Researcher: The target is the bacterial methylphosphotriester-DNA--protein-cysteine S-methyltransferase.

Target sequence: MIQNERIIDEYYKMLVEKNSKYEGIFFVGVKTTGIFCRPTCPAKKPKKENCEFFQTAKEATLASYRPCKRCQPVNYSPLS

Starting nanobody, numbered sequentially along the chain: EVQLVESGGGLVQPGGSLRLSCTTSTSLSNLLLMGWYRQAPGKQRELVASIFISGTTHYADSMKGRFTISRDNARNTVFLEMNNLTTEDTAVYYCNAIEHSRYRPLQEYWGQGTQVTVSS

Predicted starting complex, target first:
């Protein structure tokens, strides 16, 4: 989980702008739903305070987030 | 590994200007965030300015309006233009970079530093 505030602020800006340049660089976990998404997910943009940012889908999964069914943030494979 | 080489430091009179350069061993497109930090004798290292790969910039409040961070992607170089320098700006200035790669942890790198001395 990313904790640097300047990086968090930048990732949130890129999330709002749906900037595809950041695809695969971060994932957003939405605290209120328990779902994690790609930066370009078509679903509603969460409030910043409800976001956690991860460098990998594996990190997001280990933090108990589930992959979003709309954006399918990776070609997901079950963890062994 | 990313290597960062600072240059452009030196002795300057109060009110003067300097331009620092930081040249990287990799394309700037591989660097999420680059920045300039400084450390004066007896003080902790502090952020001066930073620039994201997107072009978004941040400046410490004390540098506002006097310093400008910029980059030249073709030369793999980030600059810090410093104007209206005072003796309080005397420090070693360090280039910092955070490398990104898809699906890998962020990696942070530091340069060796370049001395800036503001003295009459």
């Amino acid at each position: 989980m990313i904790q640097n505030e300047r990086i968090i602020d930048e990732y949130y800006k890129m999330l709002v702008e749906k900037n595809s340049k950041y695809e695969g660089i971060f994932f957003v976990g939405v605290k209120t739903t328990g779902i994690f998404c790609r930066p370009t997910c078509p679903a509603k943009k969460p409030k910043k305070e409800n976001c956690e940012f991860f460098q990998t889908a594996k990190e997001a999964t280990l933090a108990s987030y589930r992959p979003c069914k709309r954006c399918q943030p990776v070609n997901y494979s079950p963890l062994s | 590994e990313v290597q960062l080489v600072e240059s452009g430091g030196g002795l300057v009179q109060p009110g003067g200007s300097l331009r620092l350069s930081c040249t990287t061993s990799t394309s700037l497109s591989n660097l999420l965030l680059m920045g300039w930090y400084r450390q004066a004798p007896g003080k902790q290292r502090e952020l001066v300015a930073s620039i994201f790969i997107s072009g978004t910039t941040h400046y410490a409040d004390s540098m506002k309006g006097r310093f400008t961070i910029s980059r030249d992607n073709a030369r793999n170089t980030v600059f810090l233009e410093m104007n209206n320098l005072t003796t309080e700006d005397t420090a070693v200035y360090y280039c910092n970079a955070i490398e990104h790669s898809r699906y890998r942890p962020l990696q942070e790198y530091w340069g060796q530093g370049t001395q800036v001395t503001v003295s009459s």

Modeller: All structures here, and the binding outcomes judged from them, are computed rather than measured.

Researcher: Could L32->I give the binder a tighter hold on the target?

Modeller: No, the predicted hold stays similar, and the starting design remains the incumbent. In CDR1, leucine rests against target I7, Y11 and Y22. Isoleucine keeps Y11 and reaches target I25, while CDR3 gains hydrogen bonds to target I25 and Q55. The gains and losses seem to balance.

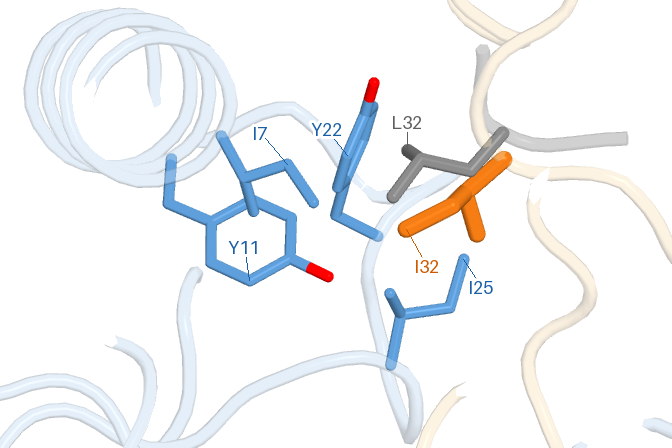
L32->I is shown with the old side chain gray, the new one orange, and target I7, Y11, Y22 and I25 blue. Only one of the repeated predictions is pictured each time, with dashes for its possible hydrogen bonds; the discussion ignores those that don't recur across predictions.

Researcher: Is binding lost with L32->G/F52->Y/R104->V?

Modeller: Yes, predicted binding declines, and the variant has no reliable placement. Glycine removes the hydrophobic side chain at binder position 32, and tyrosine adds a hydroxyl to the CDR2 ring that lies against target R6, I7 and E10. R104, in CDR3, only grazes the target, but no edit can be singled out.

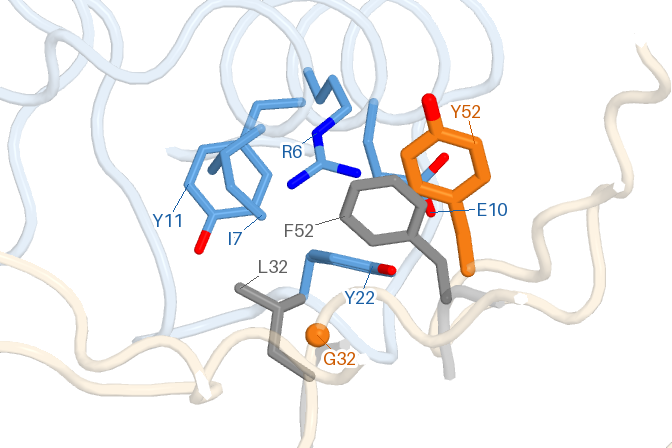
F52->Y and L32->G appear with target R6, I7, E10, Y11 and Y22.

Researcher: Is L32->T/Y103->W/P105->D harmful or helpful?

Modeller: Harmful, the prediction suggests, with no trustworthy pose to inspect. Threonine may be too small and polar for target I7, Y11 and Y22. In CDR3, Y103 and P105 merely brush target T56 and Q55 respectively, though added bulk or charge there could also matter.

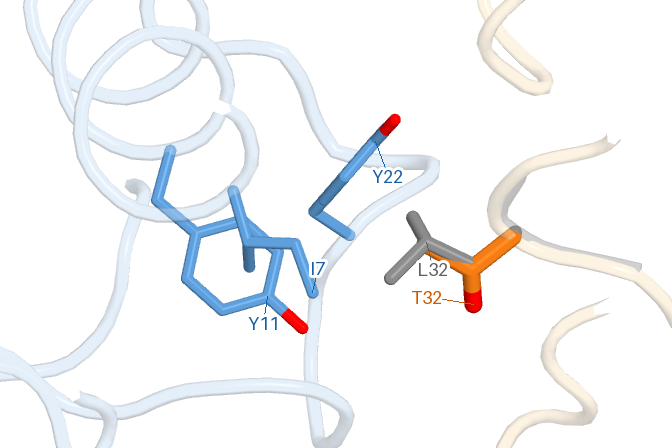
L32->T is laid onto the earlier design's pose beside target I7, Y11 and Y22.

Researcher: Does S54->T/H58->Y/Q107->E give better affinity than the incumbent has?

Modeller: Yes, better predicted affinity, and all three edits carry forward. In CDR2, T54 keeps serine's hydrogen bond to target E10 and, with its extra methyl group, fits against target E10, M14 and Y22. Binder Y58 leans on target R6, where histidine had no steady contact. CDR3 position 107 makes no lasting contact either way, so the added CDR2 packing is the likelier explanation.

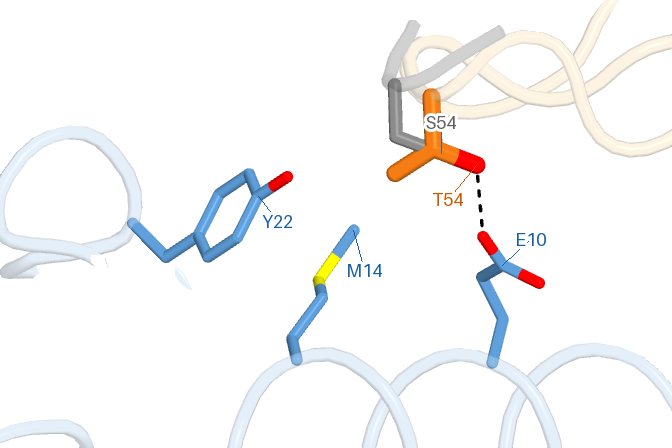
S54->T appears with target E10, M14 and Y22.

Researcher: What happens to binding if we go with L33->E/R102->Y?

Modeller: It improves in the prediction, making this the incumbent. In CDR1, L33 hardly reaches target R6, whereas glutamate forms a salt bridge with it. In CDR3, Y102 gives up arginine's hydrogen bond to the target E23 backbone and lies against target E23, G24 and P78. Neighbouring binder Y103 also gains contacts. Charge pairing and ring packing may both contribute.

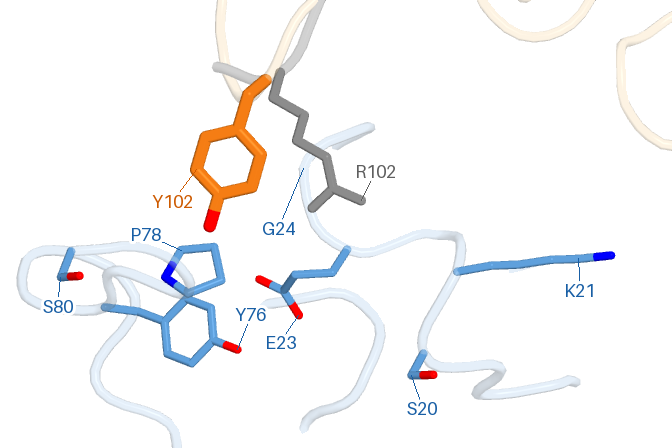
R102->Y is shown among target residues including E23, G24, Y76 and P78.

Researcher: Could T54->L/Y103->R tighten the binder's hold?

Modeller: No, the modelled hold is far looser. Binder L54 touches target K13 and M14 but has no hydroxyl for target E10. Binder R103 keeps a backbone hydrogen bond with target G24 and adds a bond to the target Y76 backbone, yet loses tyrosine's packing on target E23, G24, F26 and F27. Either loss could be costly.

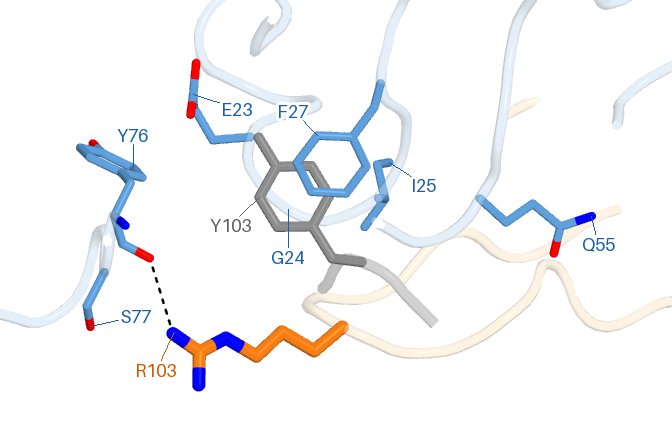
Y103->R appears with target residues including E23, G24, F27 and Y76.

Researcher: Is binding lost with F52->M/Y58->W/L106->I?

Modeller: Yes, computed binding falls sharply, and no dependable complex emerges. In the incumbent, F52 and Y58 both meet target R6, and CDR3's L106 meets target Q55. Reshaping all three may spoil the fit, although their separate effects are unknown.

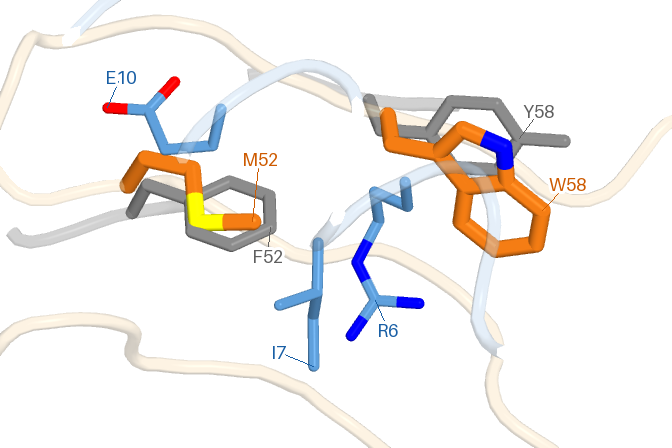
F52->M and Y58->W are drawn beside target R6, I7 and E10.

Researcher: Is Y103->Q harmful or helpful?

Modeller: Helpful, according to the prediction, so Q103 joins the incumbent. Tyrosine engages target E23, G24, F26 and F27. Glutamine keeps F27, rests against target T56 and hydrogen-bonds to the target A57 backbone. Its slim polar side chain seems to suit this spot, even though binder Y102 loses contact with target E23, and binder P105 with target T56.

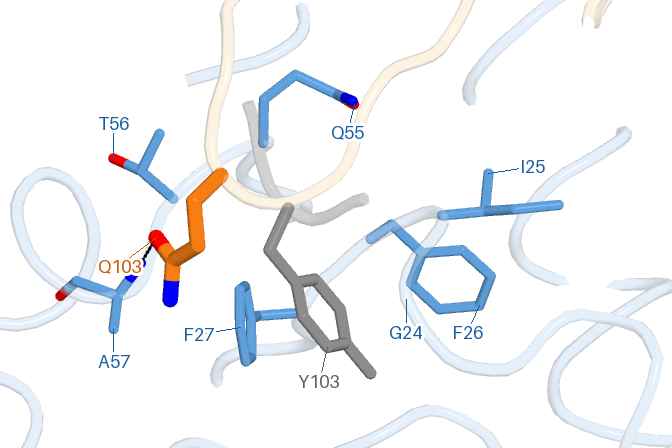
Y103->Q is shown with target residues including G24, F26, F27, T56 and A57.

Researcher: Does Y58->F/Y102->H give better affinity than the incumbent has?

Modeller: No, much poorer predicted affinity. Binder F58 still touches target R6. Binder H102 keeps target G24 but loses tyrosine's contact with target P78 and its hydrogen bond to the target Y76 backbone. Binder Q103 also lets go of target T56 and A57. That points toward the shorter ring at 102, without isolating it.

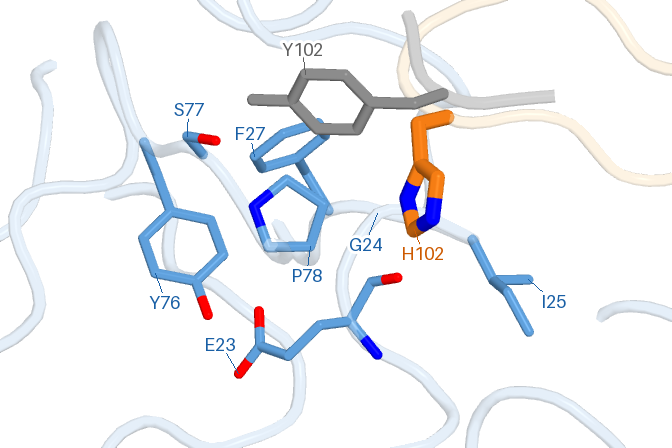
Y102->H appears among target residues including G24, Y76 and P78.

Researcher: What happens to binding with F52->L/T56->V?

Modeller: It is predicted to get much weaker, and the binder's placement is uncertain. The binder's own T56, in CDR2, hydrogen-bonds to target E10 and K13, which the similarly shaped valine side chain cannot do. Leucine meanwhile removes the ring against target R6, I7 and E10. Both changes plausibly hurt.

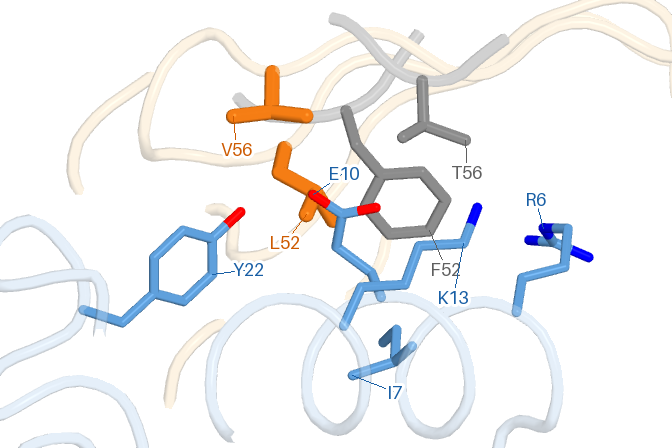
F52->L and T56->V are drawn with target R6, I7, E10, K13 and Y22.

Researcher: Could T56->I/Y58->K/Y102->E give a tighter hold?

Modeller: No, a far looser hold is expected, with no convincing pose. The binder loses a hydroxyl serving target E10 and K13, puts a positive charge near target R6, and swaps the ring against target P78 for an acid. Any of these might be responsible.

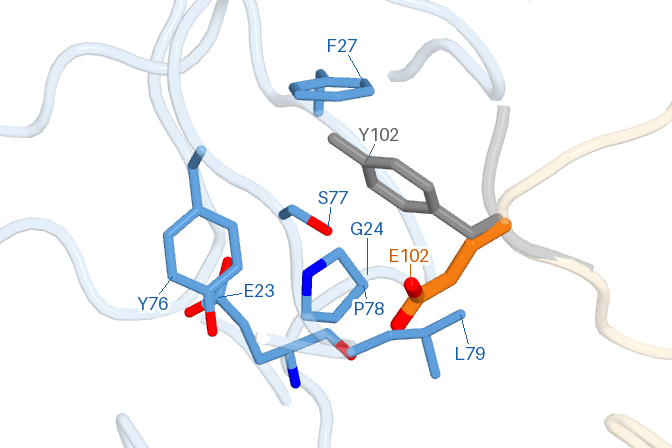
Y102->E is laid onto the earlier design's pose near target residues including G24, Y76 and P78.

Researcher: Is binding lost with Y58->E/P105->T?

Modeller: Yes, predicted binding drops steeply, leaving no reliable arrangement. An acid near target R6 may look attractive, but binder E33 already pairs with that arginine, and the ring of binder Y58 may be more useful. Replacing binder P105, which only skims target Q55, could also loosen CDR3.

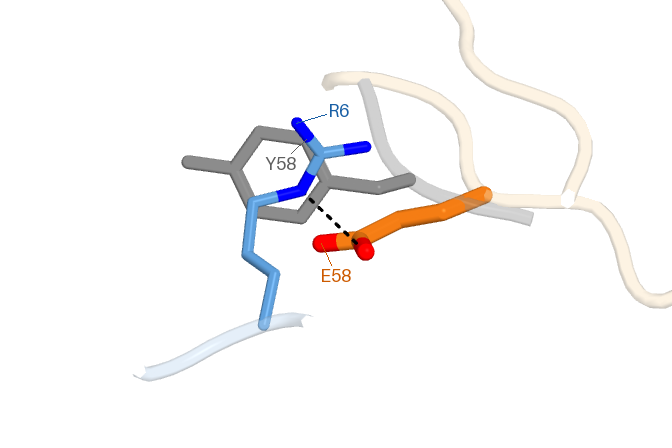
Y58->E is shown beside target R6.

Researcher: Is F52->I harmful or helpful?

Modeller: Very harmful, by the prediction, and the binder finds no clear pose. This edit stands alone, so hydrophobicity seems insufficient at position 52. The flat phenyl ring probably fits across target R6, I7 and E10 in a way branched isoleucine cannot, consistent with the earlier methionine and leucine variants.

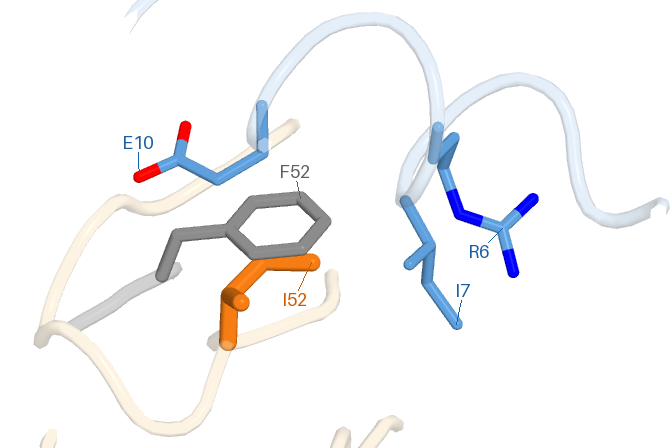
F52->I appears with target R6, I7 and E10.

Researcher: Does H100->Y/Y102->R give better affinity than the incumbent has?

Modeller: No, far poorer computed affinity. In CDR3, Y100 rests on target I25 as histidine does. Binder R102 touches target G24 but misses P78 and Y76, and binder Q103 loses target F27, T56 and A57. A new hydrogen bond from the binder S101 backbone to target Q55 apparently cannot compensate.

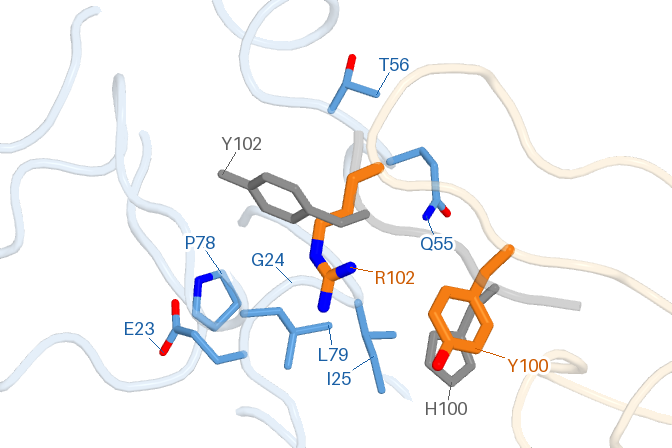
Y102->R and H100->Y are drawn with target residues including G24, I25 and P78.

Researcher: What happens to binding if we take E99->R/H100->Y/Q103->Y?

Modeller: It gets much weaker in the model. CDR3 position 99 has no stable contact before or after, and binder Y100 adds a hydrogen bond to the target G24 backbone. However, binder Y103 keeps only target T56, binder Y102 loses its bond to target Y76, and binder T54 packs less against target E10. These losses seem to outweigh the gains.

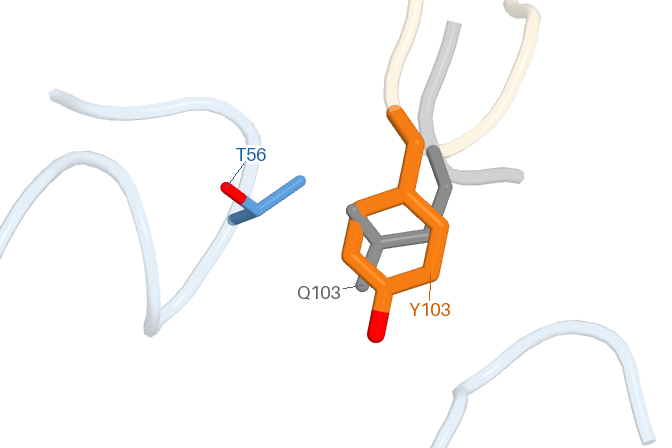
Q103->Y is shown by target T56, with the old binder laid onto the new pose.

Researcher: Could Q103->L give the binder a tighter hold?

Modeller: No, the predicted hold is much looser. Leucine only grazes target T56, and its side chain cannot hydrogen-bond to target A57. Binder Y102 gains packing on target F27 and Y76 but loses its bond to the Y76 backbone. The glutamine amide may therefore help position this stretch of CDR3.

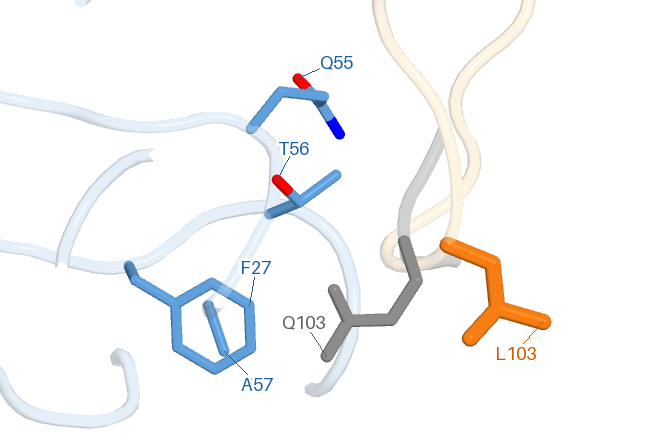
Q103->L appears with target F27, Q55, T56 and A57.

Researcher: Is binding lost with Y102->F/P105->I?

Modeller: Yes, modelled binding declines greatly, with no credible pose. Phenylalanine lacks the hydroxyl that presumably bonds to the target Y76 backbone, while isoleucine removes proline's constraint on the loop. The trial cannot separate these effects.

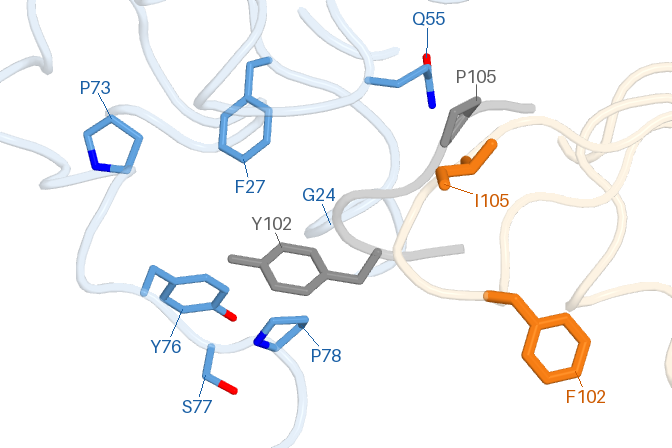
Y102->F and P105->I are laid onto the earlier design's pose near target residues including G24, Q55, Y76 and P78.

Researcher: Is T54->I harmful or helpful?

Modeller: Strongly harmful, the prediction says. Isoleucine keeps target Y22 but loses the hydrogen bond to target E10 and the packing on E10 and M14. Further off, binder L32 loses target I7, and binder Q103 loses target T56 and A57. Serine and threonine both bond to E10 while leucine and isoleucine do not, suggesting a need for a small hydroxyl-bearing residue.

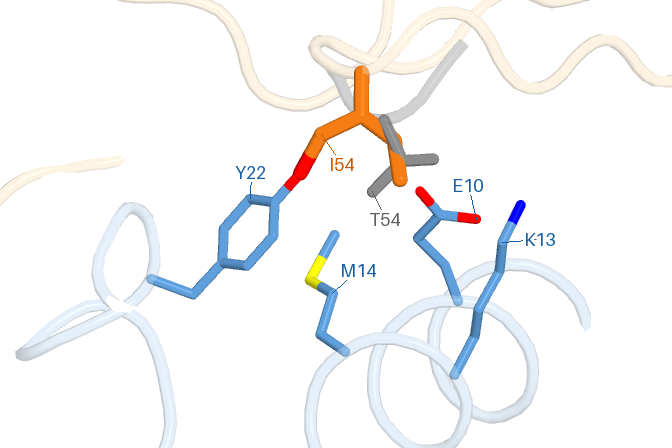
T54->I is drawn with target E10, K13, M14 and Y22.

Researcher: Does Q103->L/L106->I give better affinity than the incumbent has?

Modeller: No, predicted affinity is far poorer, and the pose is too uncertain to read. Q103->L, which removes the bond to target A57, is already unfavorable alone. Whether isoleucine at binder position 106 could keep leucine's contact with target Q55 remains open.

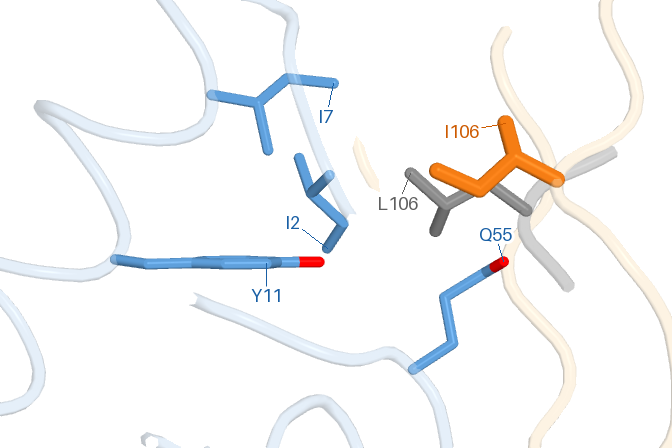
L106->I appears with target I2, I7, Y11 and Q55.

Researcher: Which design is best overall?

Modeller: The incumbent carrying L33->E/S54->T/H58->Y/R102->Y/Y103->Q/Q107->E. It is predicted to bind far better than the start, with moderate confidence in its interface.

Final sequence: EVQLVESGGGLVQPGGSLRLSCTTSTSLSNLLEMGWYRQAPGKQRELVASIFITGTTYYADSMKGRFTISRDNARNTVFLEMNNLTTEDTAVYYCNAIEHSYQRPLEEYWGQGTQVTVSS

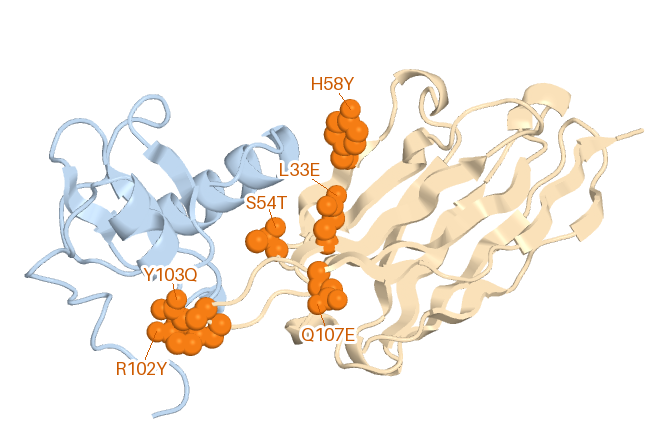
The whole final complex shows the target pale blue and the binder pale orange, with side chains that differ from the start as orange spheres.

Researcher: What does this target want from a binder?

Modeller: The predictions favor surrounding target R6 with an acid at binder position 33, phenylalanine at 52, tyrosine at 58 and the framework's L47. They favor threonines at binder positions 54 and 56, whose hydroxyls serve target E10 and, from 56, K13. A hydrophobic leucine or isoleucine at binder position 32 suits the patch around target Y11.

In CDR3, they favor Y102 and Q103, which combine packing with hydrogen bonds to the target backbone at Y76 and A57. Binder H100 and L106 cover target I25 and Q55.

The clearest things to avoid, each seen as a lone edit, are aliphatic replacements for the binder's ring at 52, hydroxyl at 54 and amide at 103. Charges at 58, losing the hydroxyl at 56, shrinking 32 and replacing Y102 or P105 also look unfavorable, though that evidence comes only from combined edits.